# Mutating a minibinder against a bacterial GNAT acetyltransferase

The target is a bacterial acetyltransferase (GNAT) family protein.

Target sequence: MQVRPADAGEIDYLAQLWHDAWHGSHAHLAPLELVRLRTLENFRDRLAVKLPDVCVVGPAGAPLGLCALKGDELNQLFVSPQAHGTGVAAALIADAEARLAARGVELAWLACAVGNMRAARFYEKSGWRNAGTFVMMSETSNGPFPVDQWRFEKQLTRTN

Starting binder: DEEELEELLKNLTEENKKKIAKIMRKLLKKLEKKVDEMESDEEVETAKKALKNFRRLAKVFIKALEKAGSEEDVERLYRYYKAIAKMAKKILRR

The predicted pose of the binder on its target:
Amino acid sequence: MQVRPADAGEIDYLAQLWHDAWHGSHAHLAPLELVRLRTLENFRDRLAVKLPDVCVVGPAGAPLGLCALKGDELNQLFVSPQAHGTGVAAALIADAEARLAARGVELAWLACAVGNMRAARFYEKSGWRNAGTFVMMSETSNGPFPVDQWRFEKQLTRTN
Amino acid sequence: DEEELEELLKNLTEENKKKIAKIMRKLLKKLEKKVDEMESDEEVETAKKALKNFRRLAKVFIKALEKAGSEEDVERLYRYYKAIAKMAKKILRR
Repeated sequence: MQVRPADAGEIDYLAQLWHDAWHGSHAHLAPLELVRLRTLENFRDRLAVKLPDVCVVGPAGAPLGLCALKGDELNQLFVSPQAHGTGVAAALIADAEARLAARGVELAWLACAVGNMRAARFYEKSGWRNAGTFVMMSETSNGPFPVDQWRFEKQLTRTN
Repeated sequence: DEEELEELLKNLTEENKKKIAKIMRKLLKKLEKKVDEMESDEEVETAKKALKNFRRLAKVFIKALEKAGSEEDVERLYRYYKAIAKMAKKILRR
């Protein structure tokens, strides 16, 4: 399963994928005010900012999942519900770990919404450990919004 | 133009940042003209969506350009430009 850079022409498709996947896993967990701010346009705007840092799996024009990196952080990882259980998430996280290691990152981290048990189990099976809870300031059109997150960490092996 | 942009990115002075921004604005005007000249209703609708996304990406690119200073910033800007240039090419081919 081949991971590739996102194509700029895919931005509308990816924004929809991200929006739907986020709401599917977060709408019951996140504060209602944040859920209302996470519109399709919000995801499209944020995707535009992240575009050079986004890799995907799936057919050109119809990707099945996306992953964004930011410094030492696995910043976003979302998979279409239709692709659950097909290895897409595993391919994306393995590629992300390799890219972080190639950058010289020794300790990678990610934020997982408190209560997102499916994602937490996936990260644990992928060798990440839960390092506790923290408050993350999530960017919205109304400014930073505080959200409780689990911090997951993984010590990366250098791959030279 | 691609070669000119790549050369300017190698030395991000404030003057060269202005030149890069000018190149991007000229490209946007060219795309706007191309879309205005299209005759097919279905073709125009598709091109308008792509143009809207191009404007969004160009705005983000210019903001990132203004803040850029490191080699990592330059590498990221280059990847950004290649992505949006590919989109622009598809619009212009219509």

All structures and binding effects here are inferred by computation, not observed.

## 1. Arg56Lys/Leu57Ile/Arg76Lys/Lys90Thr

Against the starting design, this mutant's predicted binding is judged far worse. No reliable binding mode emerges. Originally, binder Arg56 forms salt bridges with target Glu41 and Asp45, Leu57 rests against target Ala48 and Leu51, and Arg76 pairs with target Asp53. Lysine keeps arginine's charge but offers fewer hydrogen bonds, which may matter, though no mutation is isolated.

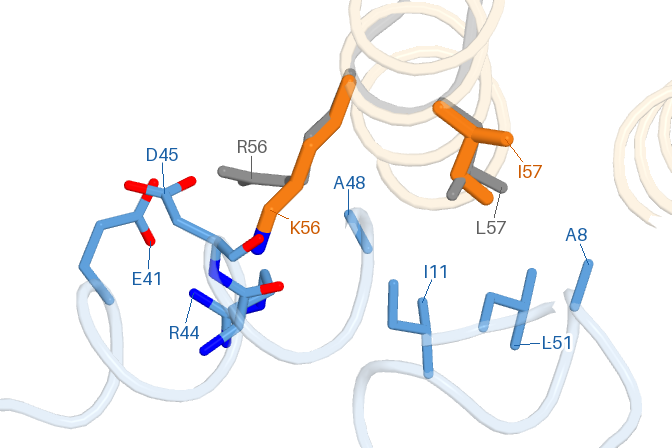
Arg56Lys/Leu57Ile overlaid on the earlier pose near target Glu41, Asp45, Ala48 and Leu51, with old side chains gray, new ones orange and target residues blue. These views use one predicted model apiece and draw its polar contacts as dashes; the discussion ignores those that don't recur across predictions.

## 2. Asn53Asp

With Asn53Asp present, the binder's hold is expected to loosen greatly. Binder Asn53 touches target Ile11 and hydrogen-bonds to target Asp12. Aspartate puts a negative charge beside that carboxylate, and repulsion plausibly explains why the mutant cannot be placed with confidence.

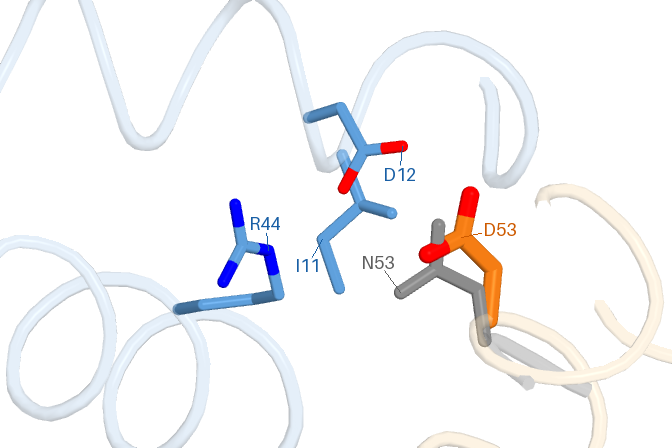
Asn53Asp overlaid on the earlier pose near target Ile11, Asp12 and Arg44.

## 3. Arg76Tyr/Ala83His

The binder with Arg76Tyr/Ala83His is predicted to outbind the starting design, and becomes the working design. Both positions lie on helix 4. Tyr76 gives up the salt bridge to target Asp53 but still hydrogen-bonds to the target's Val49 backbone and lies against Pro52. Where Ala83 only grazed the target, histidine reaches its Leu51 and Pro52. Binder Asn53 meanwhile trades target Ile11 and Asp12 for a hydrogen bond to the Ala8 backbone. Fuller packing around the proline may help, but the credit is shared.

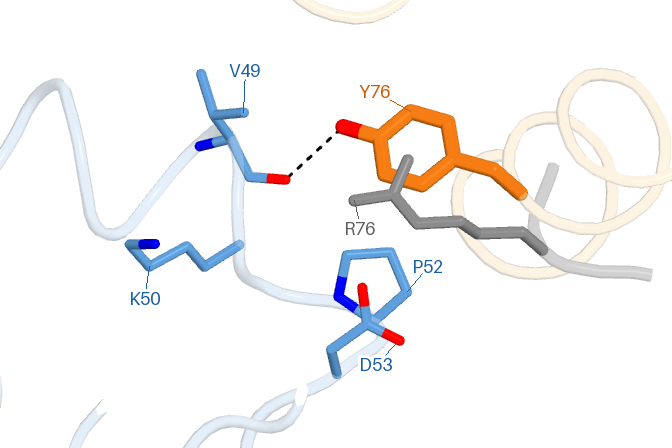
Arg76Tyr beside target Val49, Pro52 and Asp53.

## 4. Ala64Lys

For Ala64Lys, the computed call is no real difference. Binder Ala64 makes no lasting contact, and lysine merely brushes target Val49. Binder Asn53 returns to its earlier partners without evident benefit, and the mutation is not kept.

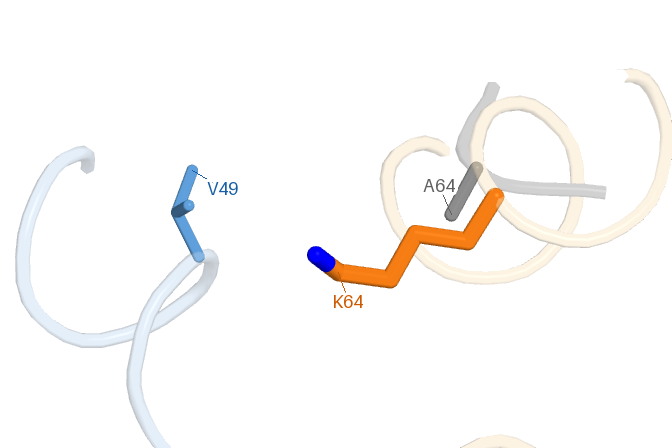
Ala64Lys beside target Val49.

## 5. Asn53Gln/Leu57His/Arg79Glu/Lys90Leu

With these four mutations, predicted binding moves steeply downward. No credible complex forms. In the working design, binder Arg79 pairs with target Asp53 and Lys90 with target Asp7. Reversing one charge and removing the other probably hurts, as may a polar histidine against target Leu51.

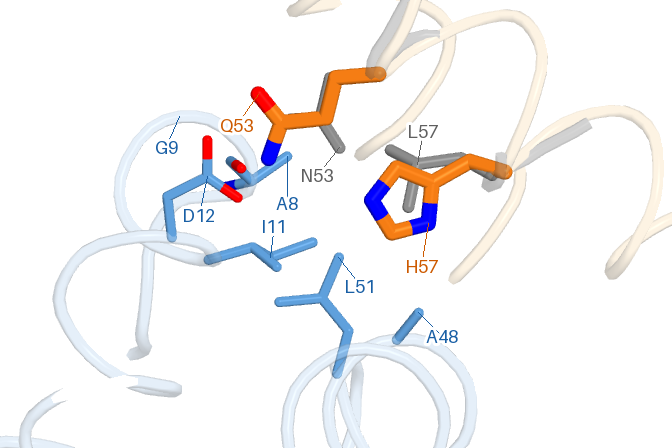
Leu57His/Asn53Gln overlaid on the earlier pose near target Ala8, Asp12 and Leu51.

## 6. Glu66Ala

In silico, Glu66Ala should leave affinity about the same. Neither side chain engages the target from this helix 3 position, and the working design keeps Glu66.

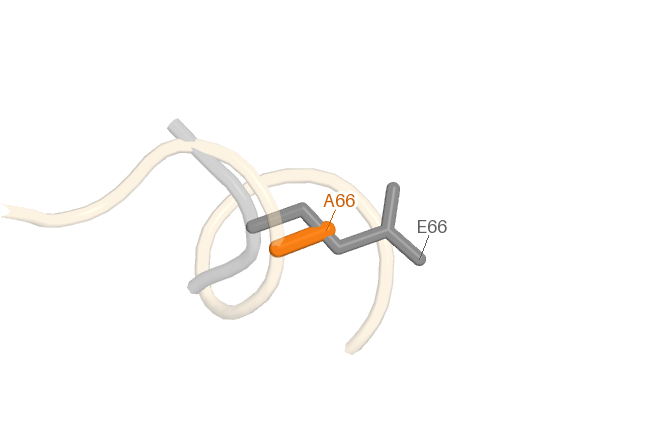
Glu66Ala, with no target residue near enough to draw.

## 7. Leu57Glu/Arg79Asp

Compared with the working design, this mutant's modelled binding is far worse. Its placement becomes uncertain. Glutamate replaces a hydrophobic contact with target Leu51, while aspartate replaces the binder's positive partner for target Asp53. Either charge could be costly.

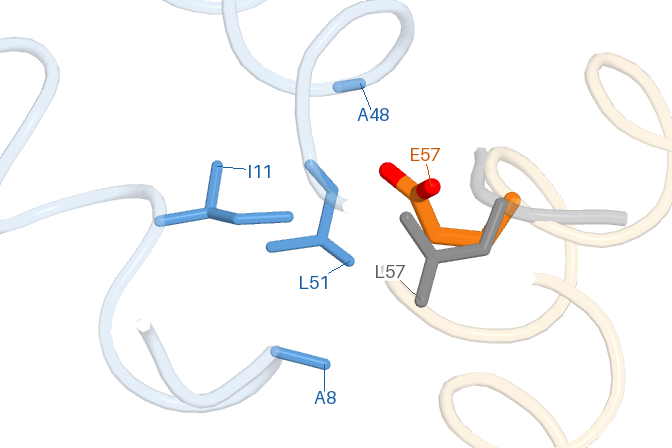
Leu57Glu overlaid on the earlier pose near target Ala8, Ile11, Ala48 and Leu51.

## 8. Asn53Ser/Tyr76Met

Given Asn53Ser/Tyr76Met, the predicted grip weakens sharply. No dependable pose remains. Methionine lacks the ring and hydroxyl that binder Tyr76 presents to target Pro52 and Val49, and serine may be too short to reach the target's Ala8 backbone. Their effects cannot be separated.

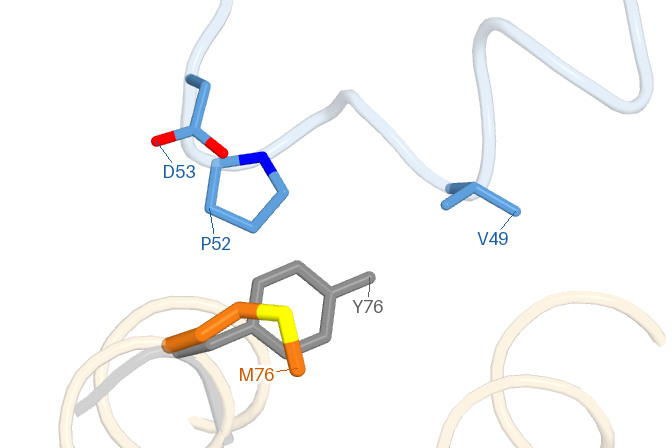
Tyr76Met overlaid on the earlier pose near target Val49, Pro52 and Asp53.

## 9. Tyr80Phe

The Tyr80Phe binder is computed to fall far short of the working design. Binder Tyr80 lies against target Ala48 and Pro52 and hydrogen-bonds to the Ala48 backbone. Phenylalanine removes only the hydroxyl, yet no convincing complex is found, suggesting that this bond anchors the interface.

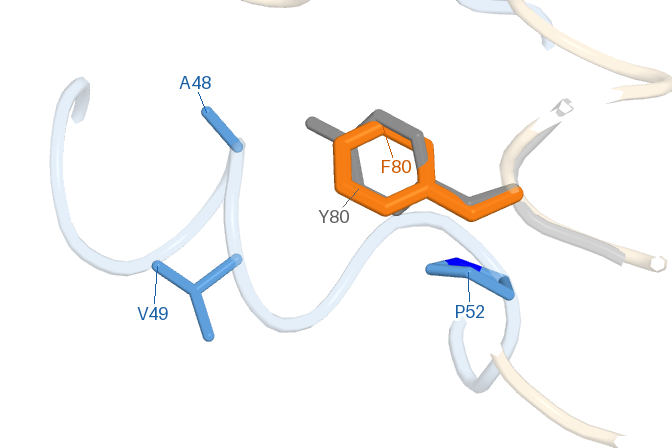
Tyr80Phe overlaid on the earlier pose near target Ala48, Val49 and Pro52.

## 10. Glu43Asp/Lys52Arg/Asn53Ile/Ala58Ile

Here the predicted call is better, and all four mutations enter the working design. Among these helix 3 positions, only 53 consistently touches the target: isoleucine exchanges the hydrogen bond to the target's Ala8 backbone for packing against Gly9. Glycine leaves room for a bulky neighbour, which may suit isoleucine, although the other mutations could contribute. Binder Val60 loses contact with target Ala48.

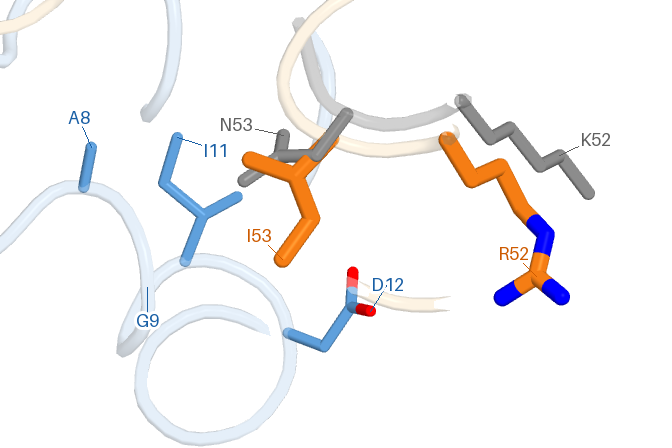
Asn53Ile/Lys52Arg near target Ala8, Gly9, Ile11 and Asp12.

## 11. Arg79Glu/Lys90Phe

For this pair, the direction of computed binding is sharply down. The binder finds no well-defined position. Neither replacement can maintain the salt bridges to target Asp53 and Asp7, and Glu79 likely repels the former.

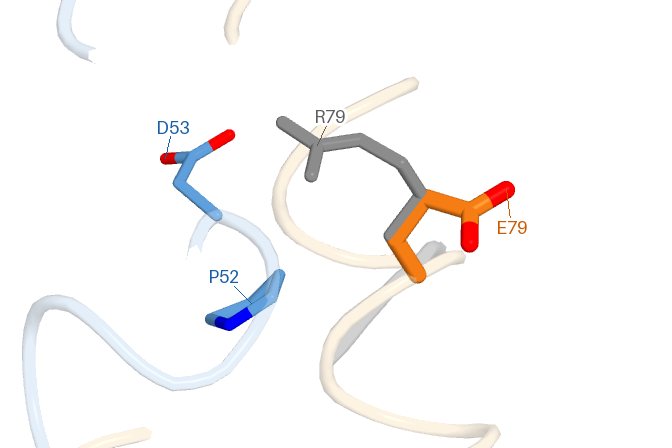
Arg79Glu overlaid on the earlier pose near target Pro52 and Asp53.

## 12. Glu3Lys

By prediction, Glu3Lys should lower affinity, so it is dropped. This helix 1 position has no persistent target contact with either side chain, leaving the decline unexplained.

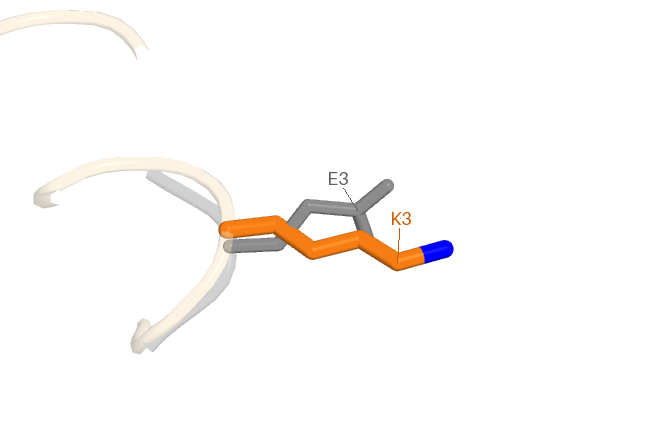
Glu3Lys, with no target residue within drawing range.

## 13. Val44Ala

Set against the working design, Val44Ala is judged better in predicted binding and is carried forward. Neither side chain contacts the target steadily, but binder Val60, farther along helix 3, regains target Ala48. The helix may settle differently, though the contacts establish no cause.

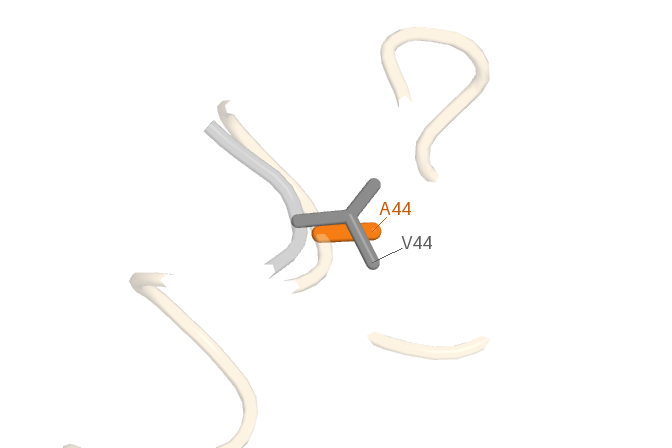
Val44Ala, with no target residue close enough to show.

## 14. His83Tyr

With His83Tyr in place, the modelled hold loosens. Tyrosine retains histidine's contacts with target Leu51 and Pro52, packs against Ala8 and hydrogen-bonds to the Ala6 and Ala8 backbones. Binder Ile53 and Tyr80 also gain contacts. However, binder Leu57 leaves target Ala8, Tyr76 leaves target Pro52, and Arg79 loses its bond to that proline's backbone. The larger ring may displace more valuable interactions than it adds, so His83 stays.

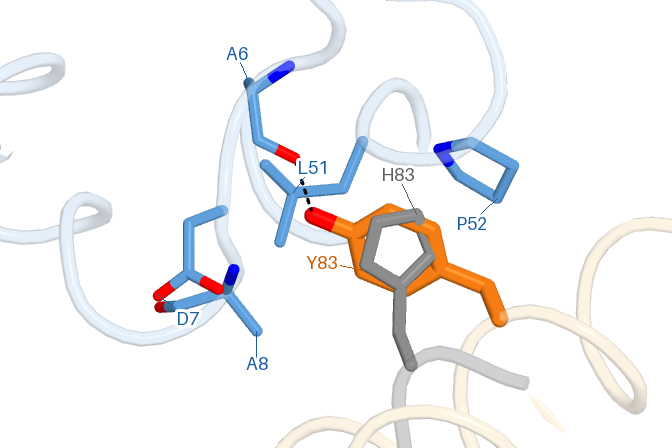
His83Tyr among target Ala6, Ala8, Leu51 and Pro52.

## 15. Tyr76Asp/Arg79Leu

This mutant is expected to underperform the working design by a wide margin. Its docking is unresolved. Both original side chains flank target Pro52 and hydrogen-bond to the target backbone. Leucine also forfeits the salt bridge to target Asp53, while the new aspartate may repel that residue.

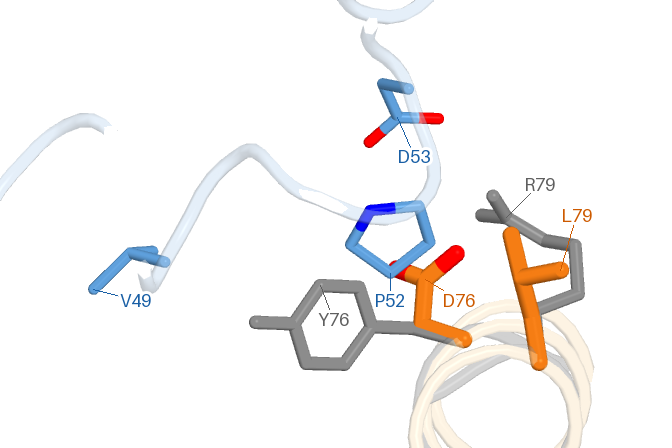
Arg79Leu/Tyr76Asp overlaid on the earlier pose near target Val49, Pro52 and Asp53.

## 16. Val60Glu/Tyr76Met/Arg79Glu/His83Gly

The computed call on this combination is far worse. No trustworthy arrangement appears. Glutamate puts charge where binder Val60 meets the nonpolar target Ala48 and Val49, and the other mutations replace side chains surrounding target Pro52. Any of them might be responsible.

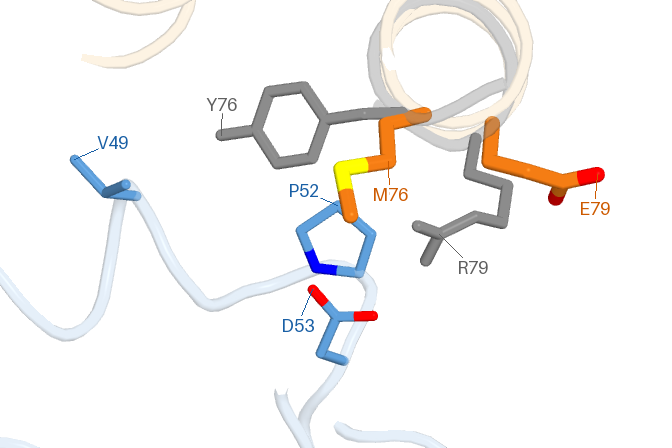
Tyr76Met/Arg79Glu overlaid on the earlier pose near target Val49, Pro52 and Asp53.

## 17. Arg52Lys

Arg52Lys shifts predicted binding in no clear direction, and Arg52 stays. Neither side chain holds a target contact. This reversion suggests that Lys52Arg contributed little to mutant 10.

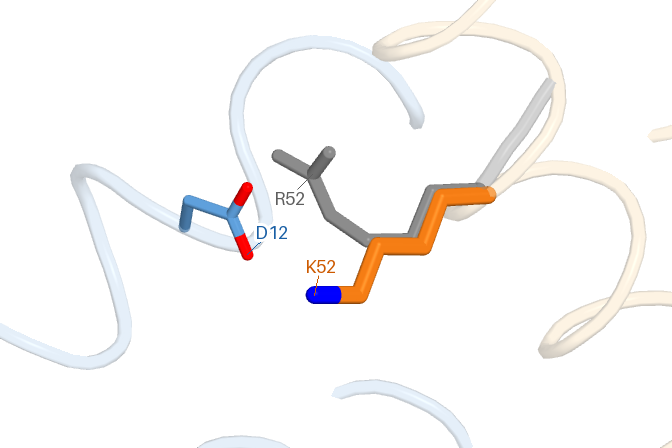
Arg52Lys near target Asp12.

## 18. Arg56Tyr

In silico, Arg56Tyr should reduce affinity, and it is set aside. Tyrosine hydrogen-bonds to target Asp45 and packs against it and Ala48, but cannot reproduce arginine's salt bridges to Glu41 and Asp45. Those apparently outweigh arginine's closeness to the like-charged target Arg44. Binder Ile53 and Leu57 also lose target Gly9 and Ala8, respectively.

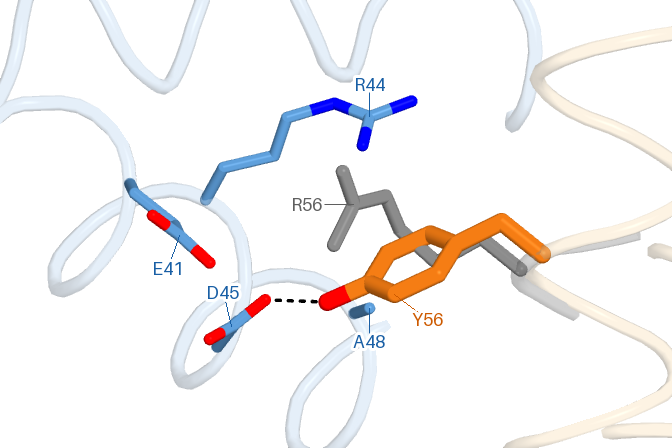
Arg56Tyr among target Glu41, Arg44, Asp45 and Ala48.

## The final design and what the target wants

The best design is mutant 13, carrying Glu43Asp/Val44Ala/Lys52Arg/Asn53Ile/Ala58Ile/Arg76Tyr/Ala83His. It is predicted to bind far better than the starting design, with a confidently modelled interface.

Final binder: DEEELEELLKNLTEENKKKIAKIMRKLLKKLEKKVDEMESDEDAETAKKALRIFRRLIKVFIKALEKAGSEEDVEYLYRYYKHIAKMAKKILRR

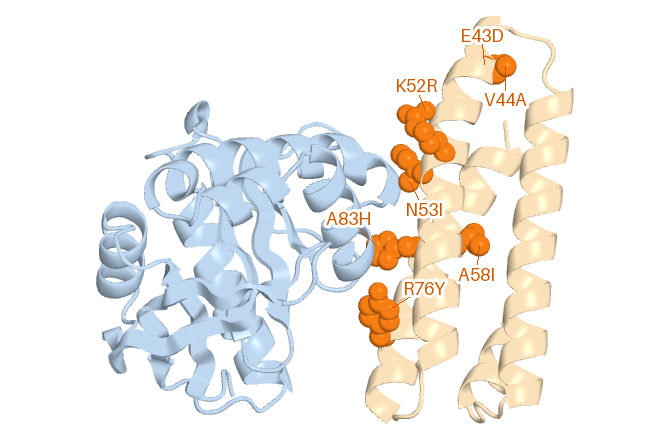
The final complex, with the target pale blue, the binder pale orange and side chains that differ from the start as orange spheres.

The predictions favor a hydrophobic centre on binder helices 3 and 4. Ile53 covers target Gly9, Leu57 and Met87 meet target Ala8, and Val60 lies against target Ala48 and Val49. Binder Tyr76, Tyr80 and His83 surround target Pro52, with both tyrosines hydrogen-bonding to the target backbone. Single mutations support a hydroxyl-bearing ring at 80 and histidine over the larger tyrosine at 83.

Around this centre, the predictions favor positive side chains facing the target's acids: Arg56 for Glu41 and Asp45, Arg79 for Asp53, and Lys86 and Lys90 for Asp7. Of these, only Arg56 is mutated alone, and Lys86 is untested.

They disfavor aspartate at binder position 53, loss of the Tyr80 hydroxyl and loss of the Arg56 charge. Acidic residues at 57, 60, 76 and 79 also look unfavorable, though that evidence comes only from combined mutations.